Researcher: The target is RimM, a 16S rRNA processing protein from Thermoanaerobacteraceae, or possibly one domain of it: MVRLVEKIVVTRPVVIKVKLTPRYREILLARLGHALELAERELKRVEAELGQLQGKSQAEALEHLRREKVAARDRLRQQYESVKNLPLGTELVQGRTESLVEVGVGDEASRLGPVEIVIEEGKIVAVREQGL

The starting design is a 94-residue minibinder: SQSLNLENSPEFGILDLLDIYEDDPDAHGMSADDVREFRRLAERMFDGDVSDETMNRAFRLARKNAVYMLLLSIKFGRNIAELYRRYREFLRDH

Folding the sequences together gives this model.
């Protein structure tokens, strides 16, 4: 007659954050600095090739590529300055995933809301549930 | 709030967190060899190798430090139930 209400397994969003420490800032700036150097070298290579075409009509595709490389270099430059100037303890979003959660009748709706996991120096230091 | 989003930067993957572990692996319950092994296994998984051999080796390391399980979960994303199923099977068999 009465059917037992069972729980079901669903997923909830997970945001992975890393807390900015002096060591992590050093790592990020080294990586961004190297990427920026590579982007600047590639842009200079494209600009030199464009200069050799000297306004020829064949340069249109290469000019499009130049604009893409400028945008990439500018993005990296902005990221570098942002990381350099962020306060220590700032939480940087590093990735997103999902977690399994068991839900049934009577559970709070907030169990379906996102979770933030904060990593500091390789350890989970906070797990925060967000409401719907 | 002031939040810098690095998840979509090809210059940074979640694996770059392993640089911190390599600097002081003992603080994280891992050996230097374990950290290098996990990085290599993670790279294989991002290249598409999710065989039982690769995954079970990764699970052995994830047993030592929950952050490694978290990193594996990013690879599986929408298929997180499959990751959990394989991990439970690994625990039963090992």
């Amino acid at each position: 007659m009465v059917r037992l209400v069972e729980k079901i397994v669903v997923t909830r969003p997970v945001v992975i954050k890393v807390k900015l420490t002096p060591r992590y800032r050093e790592i990020l700036l080294a990586r961004l600095g190297h990427a920026l150097e590579l982007a600047e070298r590639e842009l200079k290579r494209v600009e030199a090739e464009l200069g050799q075409l000297q306004g020829k009509s064949q340069a249109e595709a290469l000019e499009h590529l130049r604009r893409e490389k400028v945008a990439a270099r500018d993005r990296l430059r902005q990221q570098y300055e942002s990381v350099k100037n962020l306060p220590l303890g700032t939480e940087l979003v590093q990735g997103r995933t999902e977690s399994l959660v068991e839900v049934g009748v009577g559970d709070e709706a907030s169990r379906l809301g996102p979770v933030e996991i904060v990593i500091e120096e390789g350890k989970i230091v906070a797990v925060r549930e967000q409401g719907l | 709030s002031q939040s810098l989003n690095l998840e979509n930067s090809p210059e940074f993957g979640i694996l770059d967190l392993l640089d911190i572990y390599e600097d002081d692996p003992d603080a994280h319950g891992m050996s230097a060899d374990d950290v290098r092994e996990f990085r290599r296994l993670a790279e294989r998984m991002f290249d598409g190798d999710v065989s039982d051999e690769t995954m079970n080796r990764a699970f052995r390391l994830a047993r030592k430090n929950a952050v490694y399980m978290l990193l594996l979960s990013i690879k599986f994303g929408r298929n997180i139930a499959e990751l959990y199923r394989r991990y439970r099977e690994f625990l039963r068999d090992h």

How does it sit?

Modeller: Every structure and binding effect here is a computed prediction, not a measurement. The binder's opening loop lies against target L28, V83 and V93. Its first helix meets the target's helical Y24, I27 and R31, with binder D16 and D19 forming salt bridges to that arginine. Further along, binder L70, S73, I74, I80 and Y84 cover the target's strands at I16, T97, E98 and L100.

Researcher: What happens with L70N and A81I?

Modeller: The pair is predicted to destabilize the complex. Binder L70, in helix 4, rests on target I16, while A81 in helix 5 has no lasting partner. The mutant cannot be placed reliably, so its contacts are unknown. A polar amide may suit that greasy spot poorly, but either mutation could be responsible.

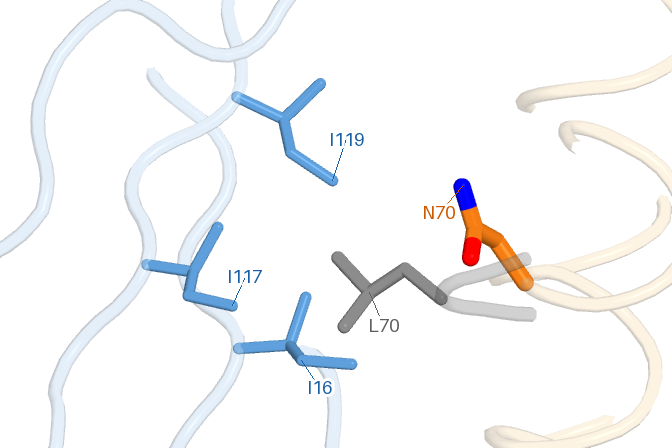
L70N near target I16, I117 and I119, with the old side chain gray, the new one orange and target residues blue. These views use one predicted model apiece and draw its polar contacts as dashes; the discussion ignores those that don't recur across predictions.

Researcher: And F12D, in the first helix?

Modeller: The modelled interaction gets much stronger. The phenylalanine lies against target R31 and L32; aspartate gives up L32 and forms a salt bridge with R31. A small polar group probably suits the arginine's surroundings better than a bulky ring. Although binder E7 loses its salt bridge to target R96, this mutant becomes the current lead.

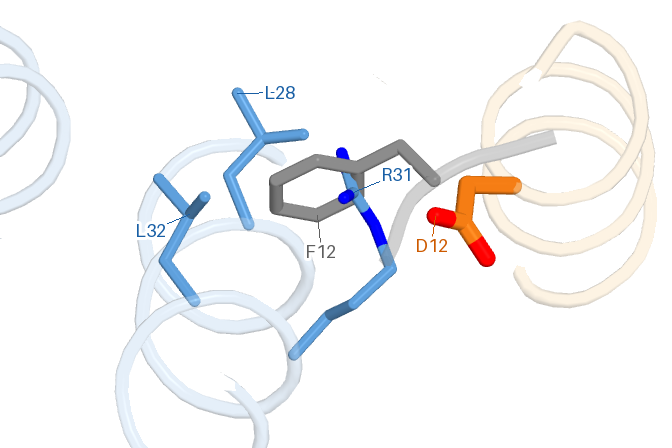
F12D with target L28, R31 and L32.

Researcher: What does R78Y do?

Modeller: It is predicted to destabilize the complex severely, and is dropped. Binder R78, in a loop, only grazes target E98, and tyrosine finds no regular partner. Losing a positive charge near a glutamate may matter, but so faint a contact hardly explains so large an effect.

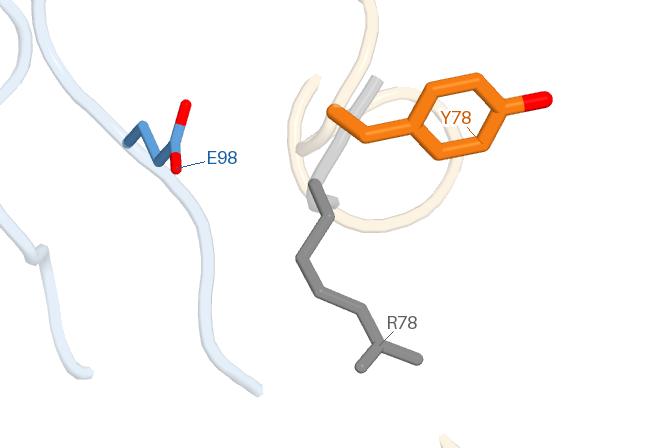
R78Y beside target E98.

Researcher: How about N5A, in the opening loop?

Modeller: Predicted stability is essentially unchanged. The asparagine leans on target V93 and alanine does not, so that contact seems dispensable. The current lead keeps N5.

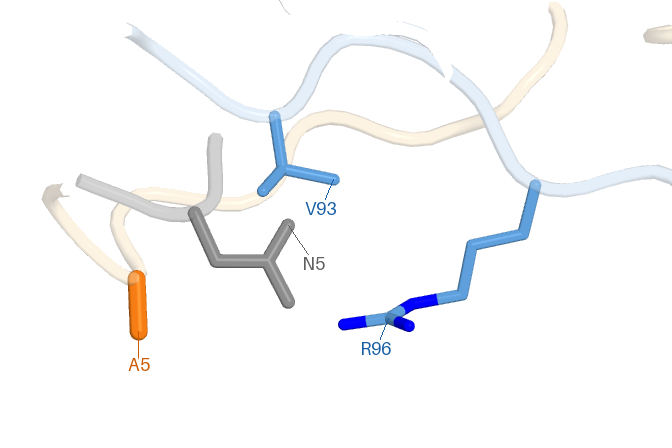
N5A near target V93 and R96.

Researcher: Suppose we combine L6F and S73A.

Modeller: Together they are predicted to stabilize the complex, and both are carried forward. Binder L6 touches target L28 and V83; phenylalanine keeps those and also reaches L32 and L92. In helix 4, A73 retains serine's hydrogen bond to target T97, which uses the backbone and needs no hydroxyl. Binder E7 also regains its salt bridge with target R96. Fuller occupation of a hydrophobic patch is a plausible cause, though neither mutation appears alone.

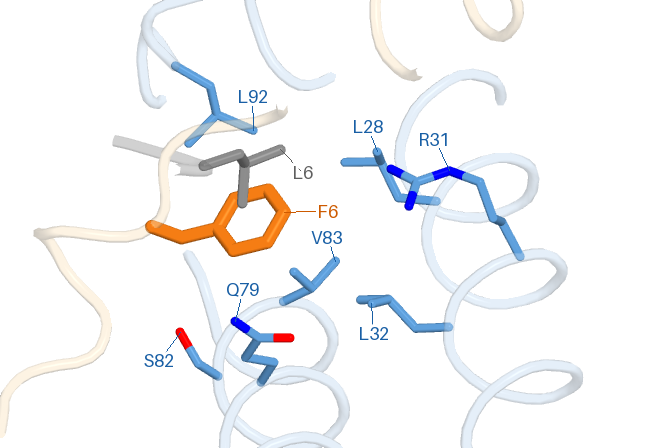
L6F among target L28, R31, L32, Q79, S82, V83 and L92.

Researcher: What about a phenylalanine in the first helix, I14F?

Modeller: The modelled interaction stays about as strong, and I14 remains. Isoleucine makes no persistent contact with the target, and the ring merely brushes target Q94. Extra hydrophobic surface presumably achieves little with so little to bury it against.

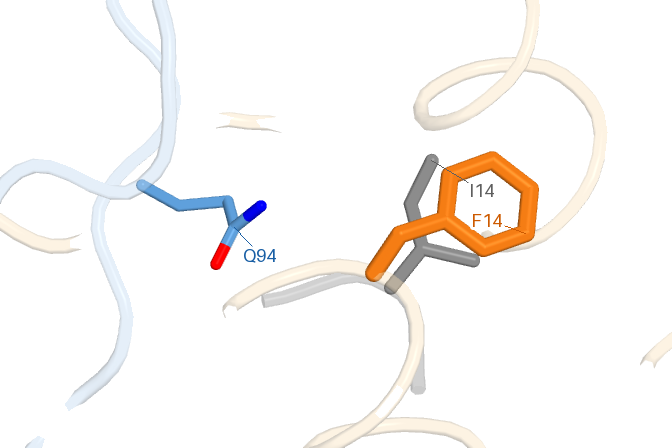
I14F beside target Q94.

Researcher: And L70F?

Modeller: This weakens the modelled interaction, so leucine stays. Binder L70 contacts target I16, and phenylalanine reaches I119 as well. The added contact doesn't explain the loss; perhaps a rigid ring fits these branched strand residues less comfortably than leucine does.

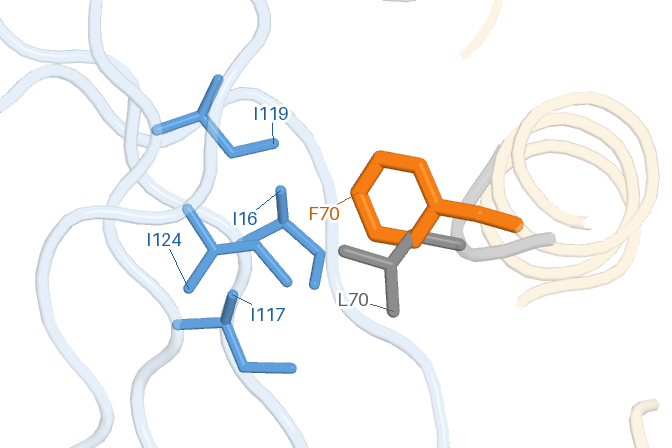
L70F against target I16, I117, I119 and I124.

Researcher: Take E7W with D16V.

Modeller: The modelled interaction gets far weaker, and neither is kept. Binder E7 touches target V93 and pairs with R96; tryptophan instead meets target L28 and hydrogen-bonds to Q94. Binder D16 lies against target Y24 and I27 and pairs with R31, whereas valine holds only Y24. Binder D12 loses R31 too, although D19 gains a salt bridge to it. Stripping acidic partners from the target's arginines probably hurts, but the two mutations' shares cannot be separated.

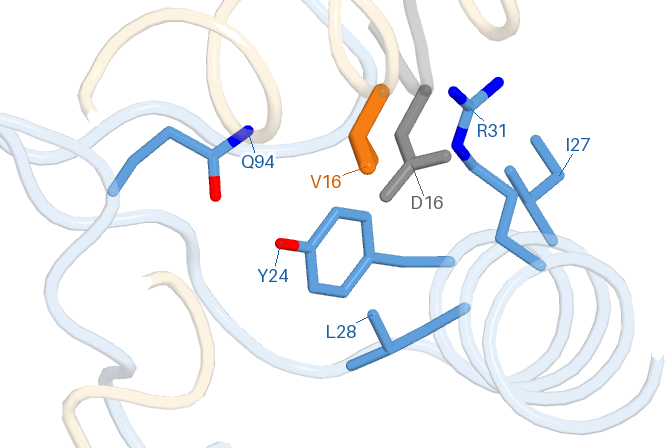
D16V with target Y24, I27, L28, R31 and Q94.

Researcher: Does V67A, in helix 4, change anything?

Modeller: It leaves predicted stability about level. Neither valine nor alanine engages the target consistently, so trimming this side chain apparently costs the interface nothing. V67 is retained.

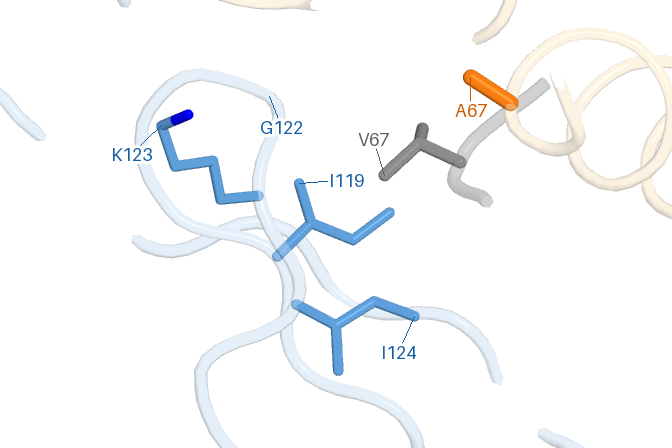
V67A near target I119, G122, K123 and I124.

Researcher: What comes of S3A and D16N?

Modeller: There is no appreciable change in the modelled interaction, and the current lead stands. Binder position 3 loses its contact with target S82. N16 keeps target Y24 and I27 and replaces the R31 salt bridge with a hydrogen bond. Binder D12 also loses its salt bridge to that arginine, while D19 gains one. A neutral polar residue thus seems tolerable at 16, perhaps because another acid takes over.

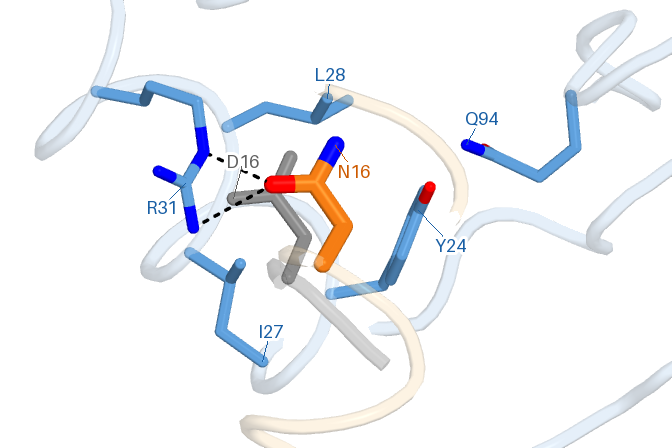
D16N with target Y24, I27, L28, R31 and Q94.

Researcher: Consider G77W together with Y84L.

Modeller: They are predicted to destabilize the complex greatly, and are discarded. Binder G77 sits in a loop skimming target R96, T97 and E98, and Y84 in helix 5 rests on target L100. The mutant has no trustworthy bound arrangement. Tryptophan could crowd the strand or distort a turn that needs glycine, and leucine could cover L100 less well, but these are guesses.

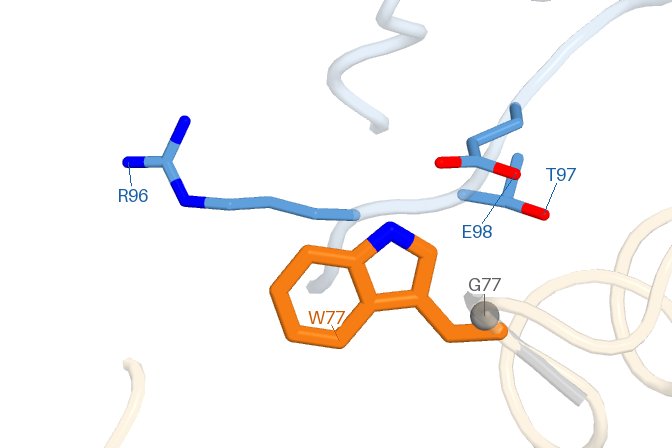
G77W alongside target R96, T97 and E98.

Researcher: And I80G, in helix 5?

Modeller: The modelled interaction gets stronger, making this the current lead. Isoleucine presses on target E98, while glycine only just reaches T97 and E98. Elsewhere, binder L70 gains target I119, I74 gains target Q94, and the S9 backbone hydrogen-bonds to Q94, though binder D19 and I20 lose some packing. Glycine usually costs a helix stability, but removing a greasy side chain from beside a glutamate may let the binder settle better.

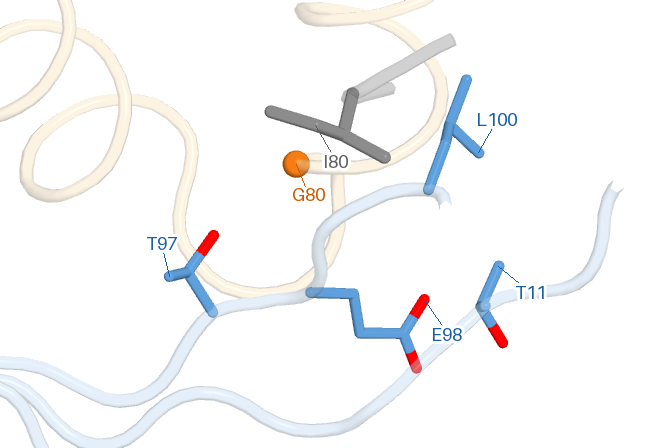
I80G near target T11, T97, E98 and L100.

Researcher: What of S1L, at the very start of the chain?

Modeller: Predicted binding hardly moves, so serine stays. Neither residue has a stable contact with the target, which presumably leaves leucine nothing to offer.

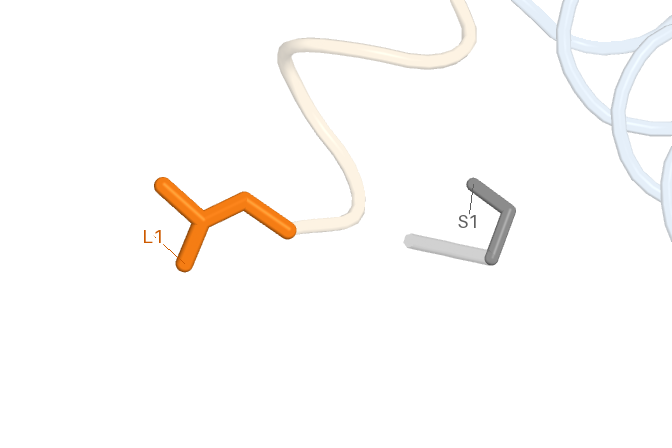
S1L, with the old binder laid onto the new pose and no target residue close enough to draw.

Researcher: How do D12N and D23E fare?

Modeller: This pair is predicted to stabilize the complex and joins the current lead. Binder N12 still lies against target R31, without aspartate's salt bridge. Binder E23 keeps the salt bridge to target R23, with less packing than D23. Binder L15 gains contact with target R31, but binder R39 brings a like charge near it. These contacts don't clearly explain the gain or assign it to either mutation. They do suggest that position 12 needs no charge, so the earlier benefit may owe much to replacing the ring with something small and polar.

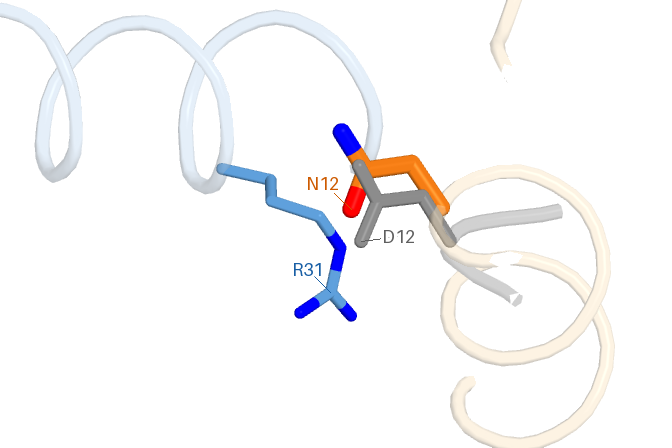
D12N beside target R31.

Researcher: What about L15V with A81M?

Modeller: The modelled interaction gets weaker, and both are set aside. Binder L15 lies along target R31 and hydrogen-bonds to it through the backbone; valine does neither, and binder D19 loses its salt bridge there. Methionine at 81 makes firmer contact with target T11 and L100 than alanine does. A looser hold on R31 may be the cost, helped by valine's poor fit to helices, but a larger residue at 81 could also be at fault.

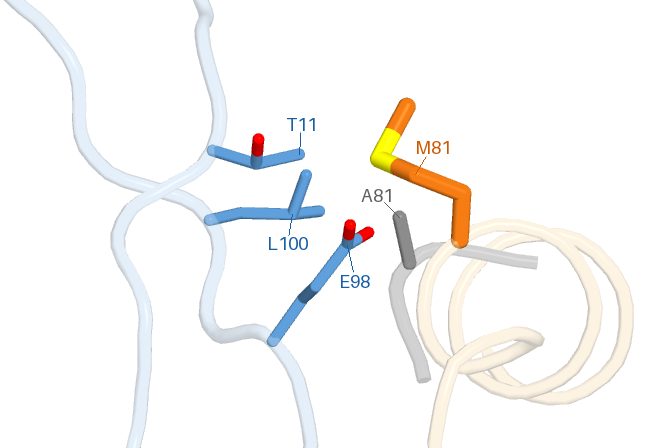
A81M near target T11, E98 and L100.

Researcher: And I20W?

Modeller: Tryptophan is predicted to destabilize the complex, so isoleucine stays. Binder I20 nestles against target Y24 and I27. The larger ring keeps I27 but trades Y24 for the charged R23 and E121. Binder L17 and L70 both lose target I119, which suggests that the bulk pushes neighbouring hydrophobic contacts apart.

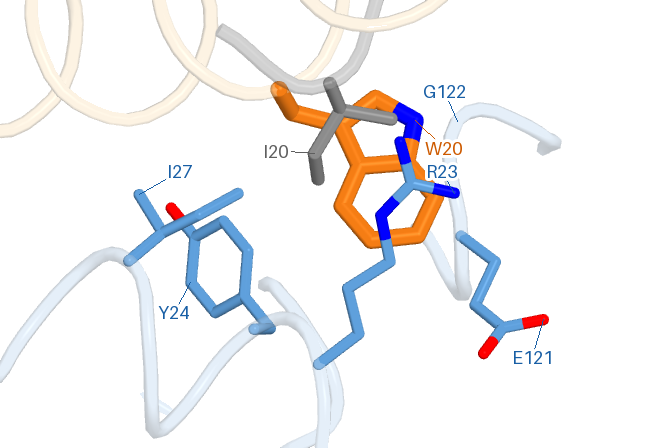
I20W among target R23, Y24, I27, E121 and G122.

Researcher: Which design comes out best overall?

Modeller: The one carrying L6F, F12N, D23E, S73A and I80G. Its modelled interaction is much stronger than the starting design's, and its interface is predicted with confidence.

Its sequence is: SQSLNFENSPENGILDLLDIYEEDPDAHGMSADDVREFRRLAERMFDGDVSDETMNRAFRLARKNAVYMLLLAIKFGRNGAELYRRYREFLRDH

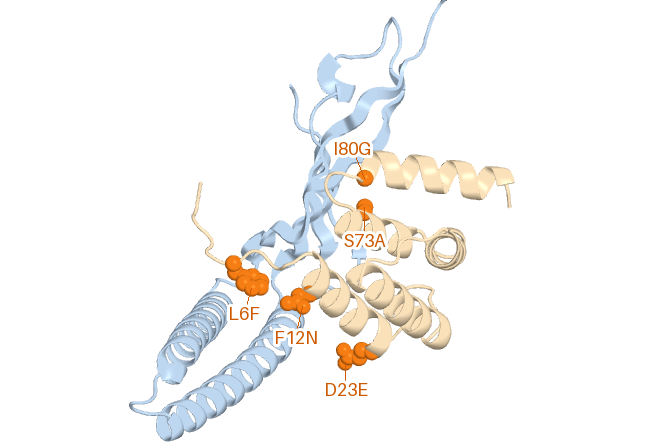
The final complex, with the target pale blue, the binder pale orange and side chains that differ from the start as orange spheres.

Researcher: So what does this target want from a binder?

Modeller: The predictions favor hydrophobic side chains sized to their sites: phenylalanine at binder position 6 against target L28, L32 and V83, isoleucine at 20 against target Y24 and I27, and leucine at 70 against target I16, I119 and I124, flanked by binder L17 and I74.

Around target R31, they favor a small polar residue at binder 12, leucine at 15, aspartate or asparagine at 16, and an acid at 19. Glutamates at binder 7 and 23 pair with target R96 and R23. Along the target strand from T97 to L100, they favor small residues at binder 73, 77 and 80, with R78 and Y84 retained. The preferences at 6, 7, 15, 16, 23, 73, 77 and 84 are less certain, since they come from paired mutations.

They argue against aromatic rings at binder 12, 20, 70 and 78, and against swapping the acids at 7 and 16 together for hydrophobic residues. The changes tried at 1, 5, 14 and 67 offer little predicted gain.